Client: My target is a PIN domain from Staphylococcus aureus: MMAIDYNLNNTELPVEKDIFIDNNILIYLFNPNTVNDYGYSNFLSDALEKNCKLYINSQVISEFVNTLCRVSFYEYKNQNSLPPNYDYKREFRNTEYFQTVYQGALQIVSNEILPITTVSTIDLQHITSSLLYNHELLDYNDCIIVSQCLAENIAIVTHDRDIINCSENIEVYHY

My starting design is a 76-residue minibinder: MTDEQAEAVREKIEEYFPDQPEVQADVEEIVDVYYDERRSGSKRLLIELPYKQKDFRNKYGYGPLSHLYDILKLVD

The two are predicted to dock like this:
Amino acid sequence: MMAIDYNLNNTELPVEKDIFIDNNILIYLFNPNTVNDYGYSNFLSDALEKNCKLYINSQVISEFVNTLCRVSFYEYKNQNSLPPNYDYKREFRNTEYFQTVYQGALQIVSNEILPITTVSTIDLQHITSSLLYNHELLDYNDCIIVSQCLAENIAIVTHDRDIINCSENIEVYHY
Amino acid sequence: MTDEQAEAVREKIEEYFPDQPEVQADVEEIVDVYYDERRSGSKRLLIELPYKQKDFRNKYGYGPLSHLYDILKLVD
């Protein structure tokens, strides 16, 4: 039917809840340059205290690493007054700074994210119905995550308004 | 932490962060929390480490963070 959304400002996490963590939450929690986490550090603290099981998948990790690299690219361009056509793939990725950021992102994943999460495998058989019926609201990557949460009967934590307002029958925690 | 682990940590802190007492102090604190968390079921220590690591990442960025992880491996 419709997503059941729980605003964490006025809703408490259940004990031992199974929760999938969307990429934007990982960014707020683990990006070295994050100024405002919207309260998701409190979500993480509460979830760990309540023995919640926190899920991720390879897509969310890929999005996390790519986002950190892209954010660093725009910061690099600004700091060095580089022209708008300075190329990410052909120029930035050849810099020593890119190597530092890329390896730093991978180390955050291995040293901080993986130790507190459970990696779940994407099952493409479960994705088909979400792609067919909710395509206009959600992009492909969001469809994968929503489909996995539906198939496994797992709630999601996200700051993405499109997921919060989607027409799929999932539980959504957000600030 | 053993005397050998403490000496190894001290040597690597000086190697990576010479003449940087603020960074050195922050690393020492995180090492202590990390060591205790590995050996304790205390929920306070489980919660404390993520906040300490977040503050360190925000303060110092990717390079120093990489060195922190190398140091933490010494007390694994």

Where do they meet?

Consultant: The binder's third helix lies along the target's L29 to P32, D37 to E49, and E112. Its fourth helix meets the target's P32, L68 and the helical stretch from V101 to E112. The structures and the effect of every replacement are inferred by computation, not measured.

Client: The binder's R57 hydrogen-bonds to the backbone of the target's L29 and F30, rests against F30, P32 and I108, and forms a salt bridge with E112. If we swap in R57A, does the binder hold on any differently?

Consultant: Not really; the predicted hold is about the same, and the start remains the incumbent, our best design so far. A57 touches only P32, but the binder's K54 and N58 gain hydrogen bonds to the target's backbone at T34 and P32, which may compensate.

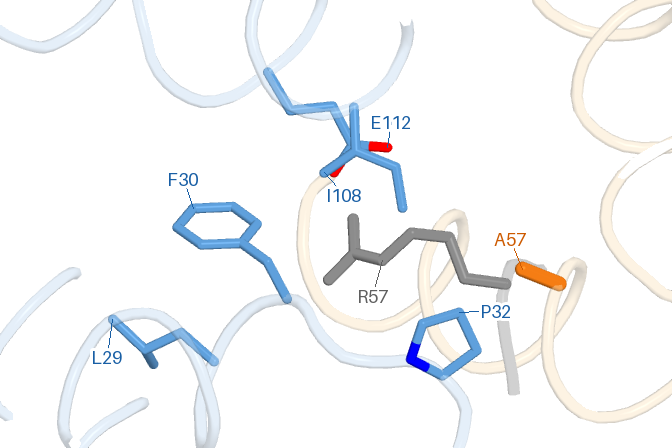
R57A, with the old side chain in gray, the new one in orange, and the target's L29, F30, P32, I108 and E112 in blue. Only one of the repeated predictions is pictured each time, with dashes for its possible hydrogen bonds; only those that persist from model to model count as bonds in the text.

Client: The binder's L46, in the third helix, has no steady contact with the target. Does L46Q make it stickier?

Consultant: Yes, it is predicted to be far stickier, and this mutant becomes the incumbent. Q46 only grazes the target's L48. The binder's K43 gains a hydrogen bond to the L48 backbone and contact with E49, while its K54 loses a salt bridge with the target's D37. The benefit may be indirect, through how the helix settles.

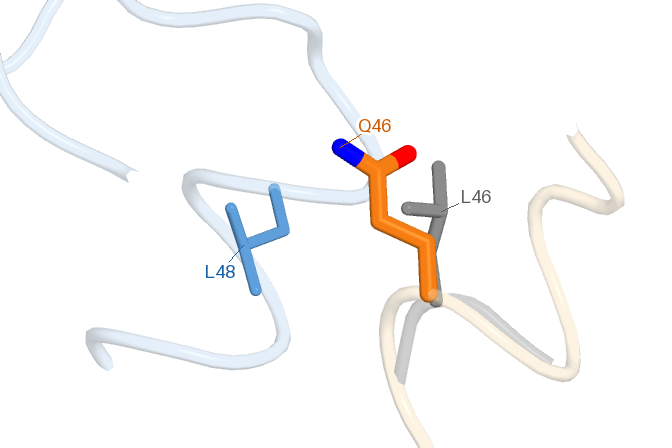
L46Q beside the target's L48.

Client: In the binder's fourth helix, Y62 nestles among the target's P32, L68, V101 and G104. Would Y62H compromise the hold?

Consultant: Yes, the expected loss is large, and the mutant cannot be placed reliably on the target. Histidine is probably too small and polar for this mostly nonpolar patch.

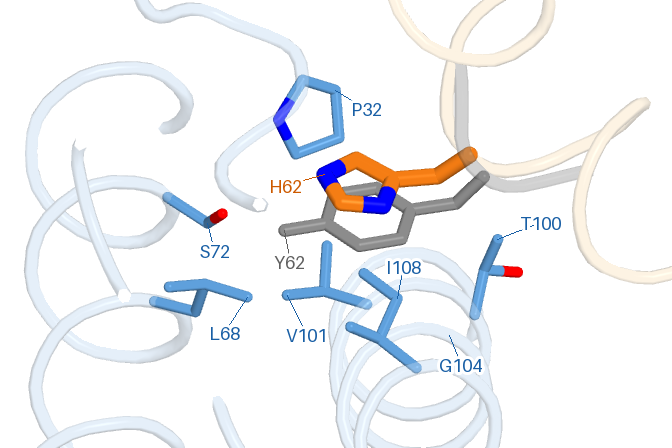
Y62H among target residues including P32, L68, V101 and G104.

Client: The incumbent's Q46 just brushes the target's L48. Does Q46T weaken binding?

Consultant: Yes, predicted binding weakens, so Q46 stays. T46 sits more fully against L48, but the binder's K43 loses its hydrogen bonds to the target's L48 and N51, and its Y51 loses one to the target's S41 backbone. Threonine branches close to the backbone and suits helices less well, which may disturb those neighbours.

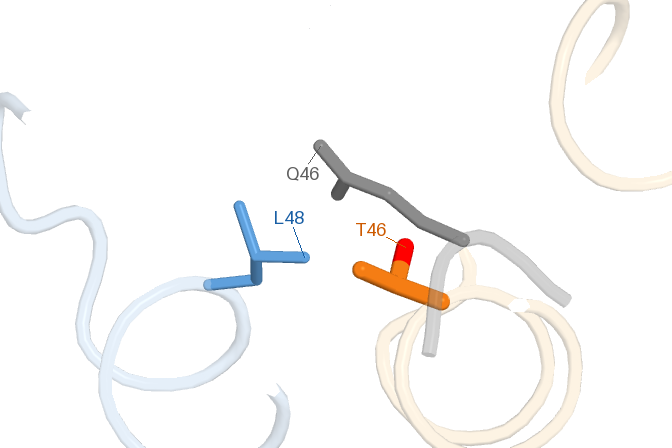
Q46T next to the target's L48.

Client: Back to the binder's Y62, against the target's P32, L68, V101 and G104. Do you estimate that Y62M improves, impairs or maintains binding?

Consultant: It is predicted to impair it severely. M62 keeps P32 and G104 and reaches the target's I108, but gives up L68 and V101. A flexible nonpolar chain apparently cannot fill the space as a broad ring does.

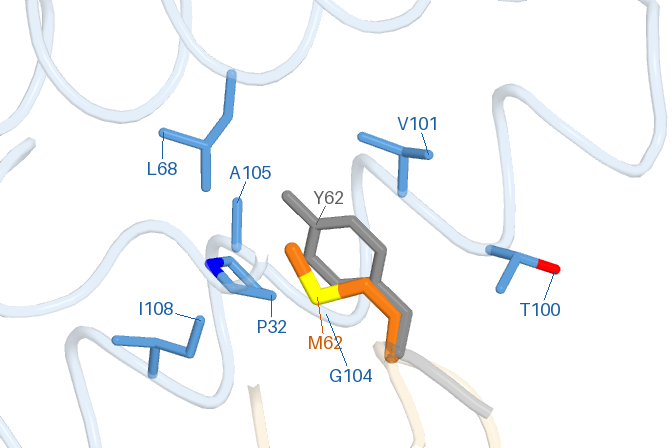
Y62M with the target's P32, L68, V101, G104 and I108.

Client: At that same patch, is the Y62F mutant a stronger or weaker binder than the incumbent?

Consultant: Weaker in the prediction, though the drop is smaller than with histidine or methionine. F62 touches the same target residues as tyrosine, so the contacts don't explain the loss. The series suggests that the large ring does much of the work and the hydroxyl adds something. Y62 stays.

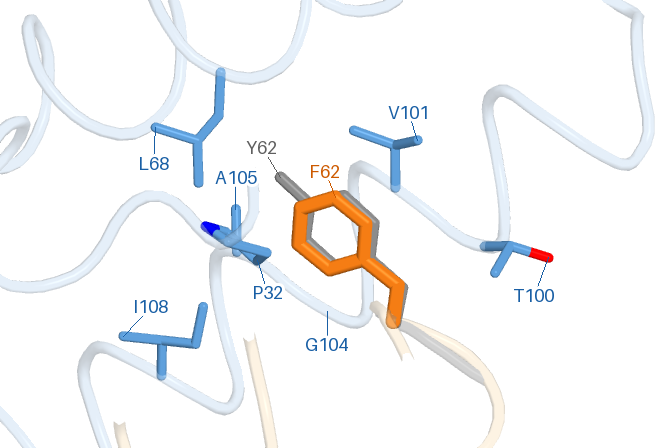
Y62F with the target's P32, L68, V101 and G104.

Client: The incumbent's R57 still bonds to the target's L29 and F30 backbone and pairs with E112. If we swap in R57S, does the hold change?

Consultant: Yes, the modelled hold falls sharply, and no dependable binding arrangement emerges. Serine is too short to make arginine's bonds, but so is alanine, which the starting design tolerates. Perhaps the binder leans more on R57 once it carries Q46, or perhaps alanine supports the helix better.

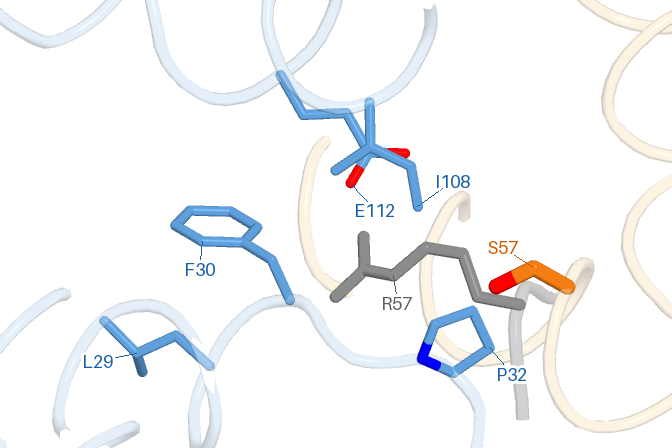
R57S near the target's L29, F30, P32, I108 and E112.

Client: Q53, in the binder's third helix, leans on the target's E112. Does Q53L make the binder stickier?

Consultant: No, it is computed to be about equally sticky, so we keep Q53. Leucine lies against E112 too, which suggests that this contact doesn't require a polar side chain.

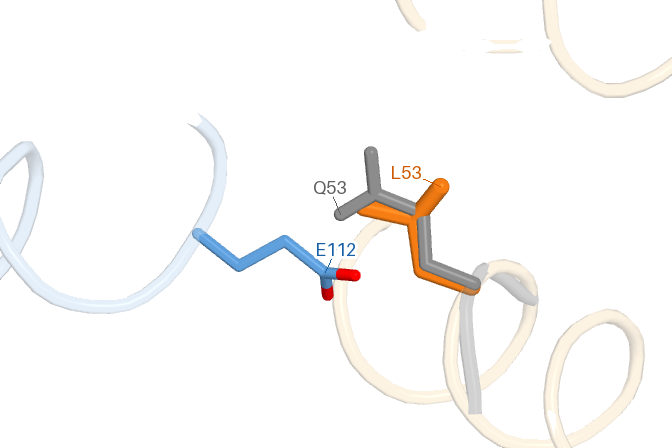
Q53L beside the target's E112.

Client: Further along that helix, N58 skims the target's loop from N31 to T34. Would N58H compromise the hold?

Consultant: Unlikely; the hold is expected to tighten, and N58H joins L46Q in the incumbent. H58 makes only glancing contact with the target's P32 and T34. Its ring may fit the loop better, but the contacts offer no clear reason.

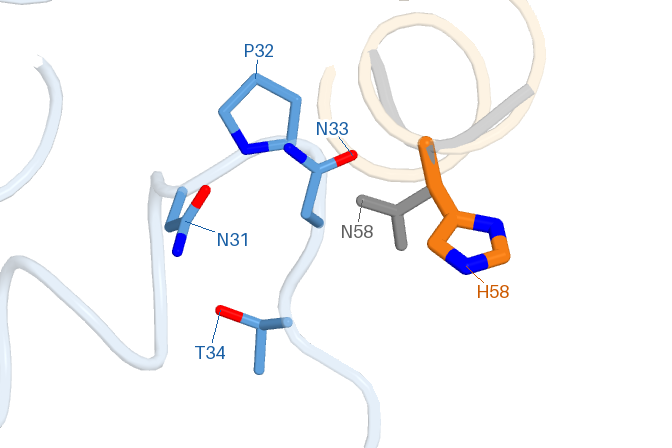
N58H alongside the target's N31, P32, N33 and T34.

Client: The binder's K43, also in the third helix, hydrogen-bonds to the target's N51 and L48 backbone and touches E49. Does K43R weaken binding?

Consultant: Yes, it does in the prediction, so K43 stays. R43 still touches E49 and bonds to its backbone, but the bonds to L48 and N51 are gone. As the charge is unchanged, lysine's reach and compact tip probably matter.

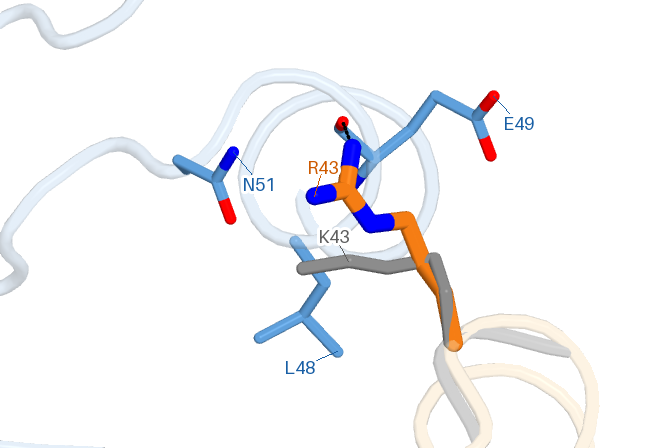
K43R with the target's L48, E49 and N51.

Client: Y69, in the binder's fourth helix, lies across the target's Q107, I108, N111 and E112, and hydrogen-bonds to E112. Is Y69P likely to improve, impair or maintain binding?

Consultant: It is expected to impair it greatly, leaving the binder's position uncertain. Proline removes the ring and hydroxyl and also tends to break helices. This mutant can't separate those effects.

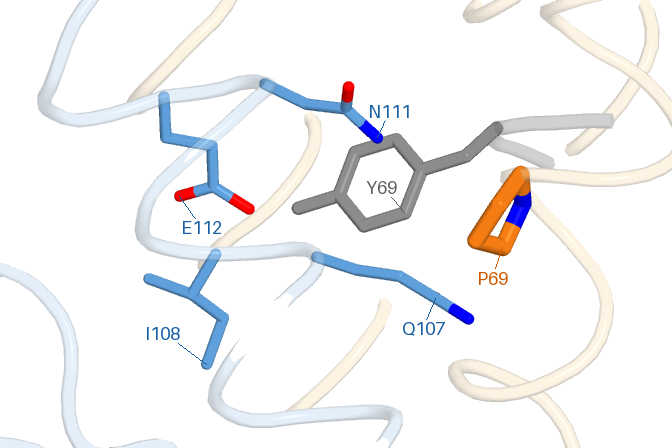
Y69P facing the target's Q107, I108, N111 and E112.

Client: Take the binder's R57 again, spanning the target's L29 and F30 backbone and E112. Is the R57K mutant stronger or weaker than the incumbent?

Consultant: Far weaker, by prediction, with no trustworthy placement on the target. Positive charge alone seems insufficient, perhaps because arginine's branched tip can bond in several directions. Given the alanine result, that dependence may be particular to designs carrying Q46.

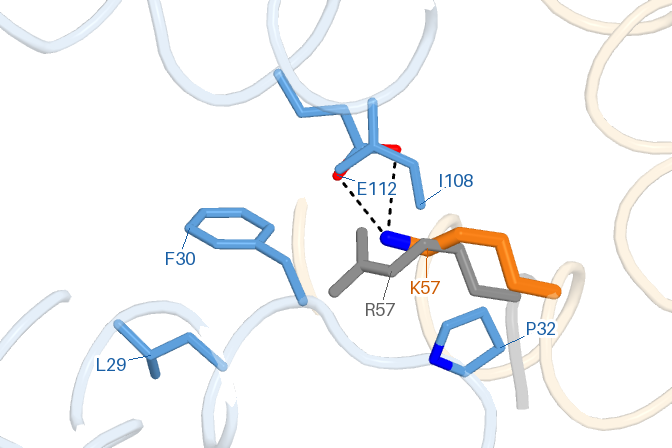
R57K near the target's L29, F30, P32, I108 and E112.

Client: P50, within the binder's third helix, hardly reaches the target's L44 and L48. If we swap in P50F, does the binder hold on any differently?

Consultant: Yes, it is predicted to hold on better, and the incumbent takes up P50F. F50 settles against the target's L29, F30, S41 and L44. The binder's Q46 and I47 now press on L48 and its Q53 bonds to E112, although some contacts go, including K43's bond to the target's L48. The ring probably covers a nonpolar patch that proline leaves open, and removing proline may also steady the helix.

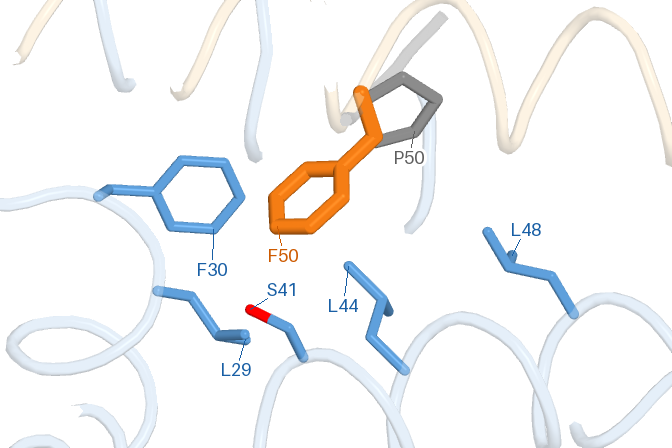
P50F among the target's L29, F30, S41, L44 and L48.

Client: D70, in the binder's fourth helix, has only faint contact with the target's Q107. Does D70W make the binder stickier?

Consultant: No, about equally sticky as modelled, so D70 stays. Tryptophan also just grazes Q107, suggesting that this position is too peripheral for bulk to help.

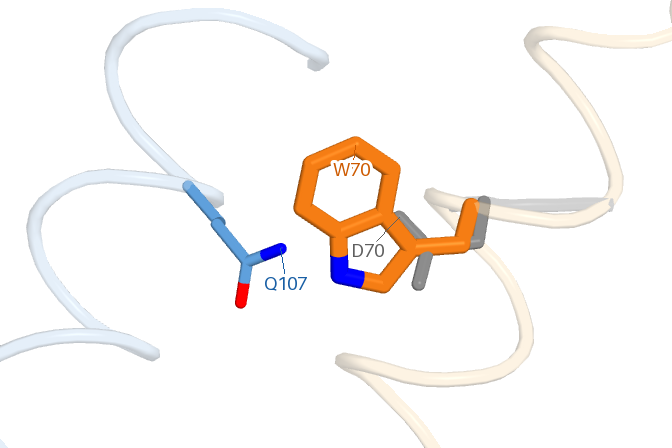
D70W beside the target's Q107.

Client: The incumbent's Q53 now hydrogen-bonds to the target's E112 as well as touching it. Would Q53L compromise the hold in this setting?

Consultant: Unlikely; the predicted hold stays about the same, and the incumbent is unchanged. L53 keeps the contact but cannot make the bond, so that bond probably adds little.

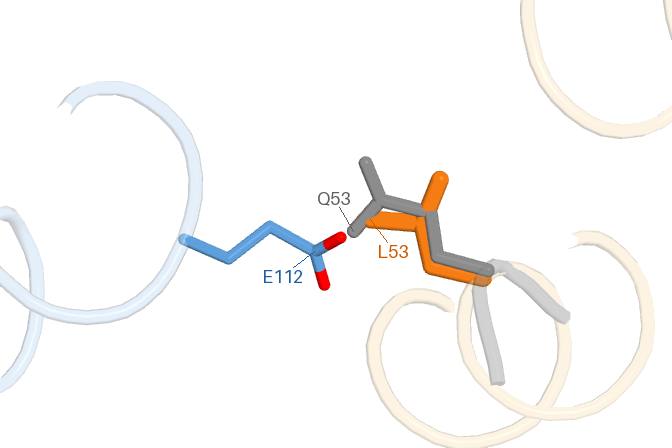
Q53L with the target's E112.

Client: Which design comes out best overall?

Consultant: The L46Q/P50F/N58H mutant, which is predicted to bind far better than the start, with a confidently modelled interface. Its sequence is: MTDEQAEAVREKIEEYFPDQPEVQADVEEIVDVYYDERRSGSKRLQIELFYKQKDFRHKYGYGPLSHLYDILKLVD

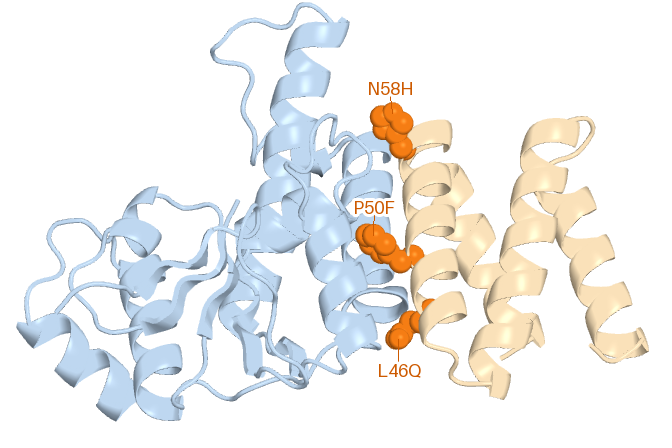
The whole final complex, with the target in pale blue, the binder in pale orange, and the L46Q/P50F/N58H side chains as orange spheres.

Client: So what does this target want from a binder?

Consultant: The predictions favor aromatic rings on its nonpolar patches: the binder's F50 against the target's L29, F30 and L44, Y62 against P32, V101 and G104, and Y69 across I108 and its neighbours, though only proline is compared there.

Around those, they favor particular polar side chains. The binder's R57 links the target's L29 and F30 backbone to E112, its K43 bonds to N51, and its H58 bonds to the P32 backbone in the final design. Glutamine is preferred at binder position 46, despite modest direct contact. The binder's I47, Y51, K54, L65 and S66 also meet the target, but no replacement tests them.

The predictions argue against histidine, methionine or even phenylalanine at binder position 62, proline at 50 or 69, leucine or threonine at 46, and serine at 57. Keeping the charge is no safeguard, as K43R and R57K suggest. Leucine at 53 and tryptophan at 70 are tolerated, but bring no expected gain.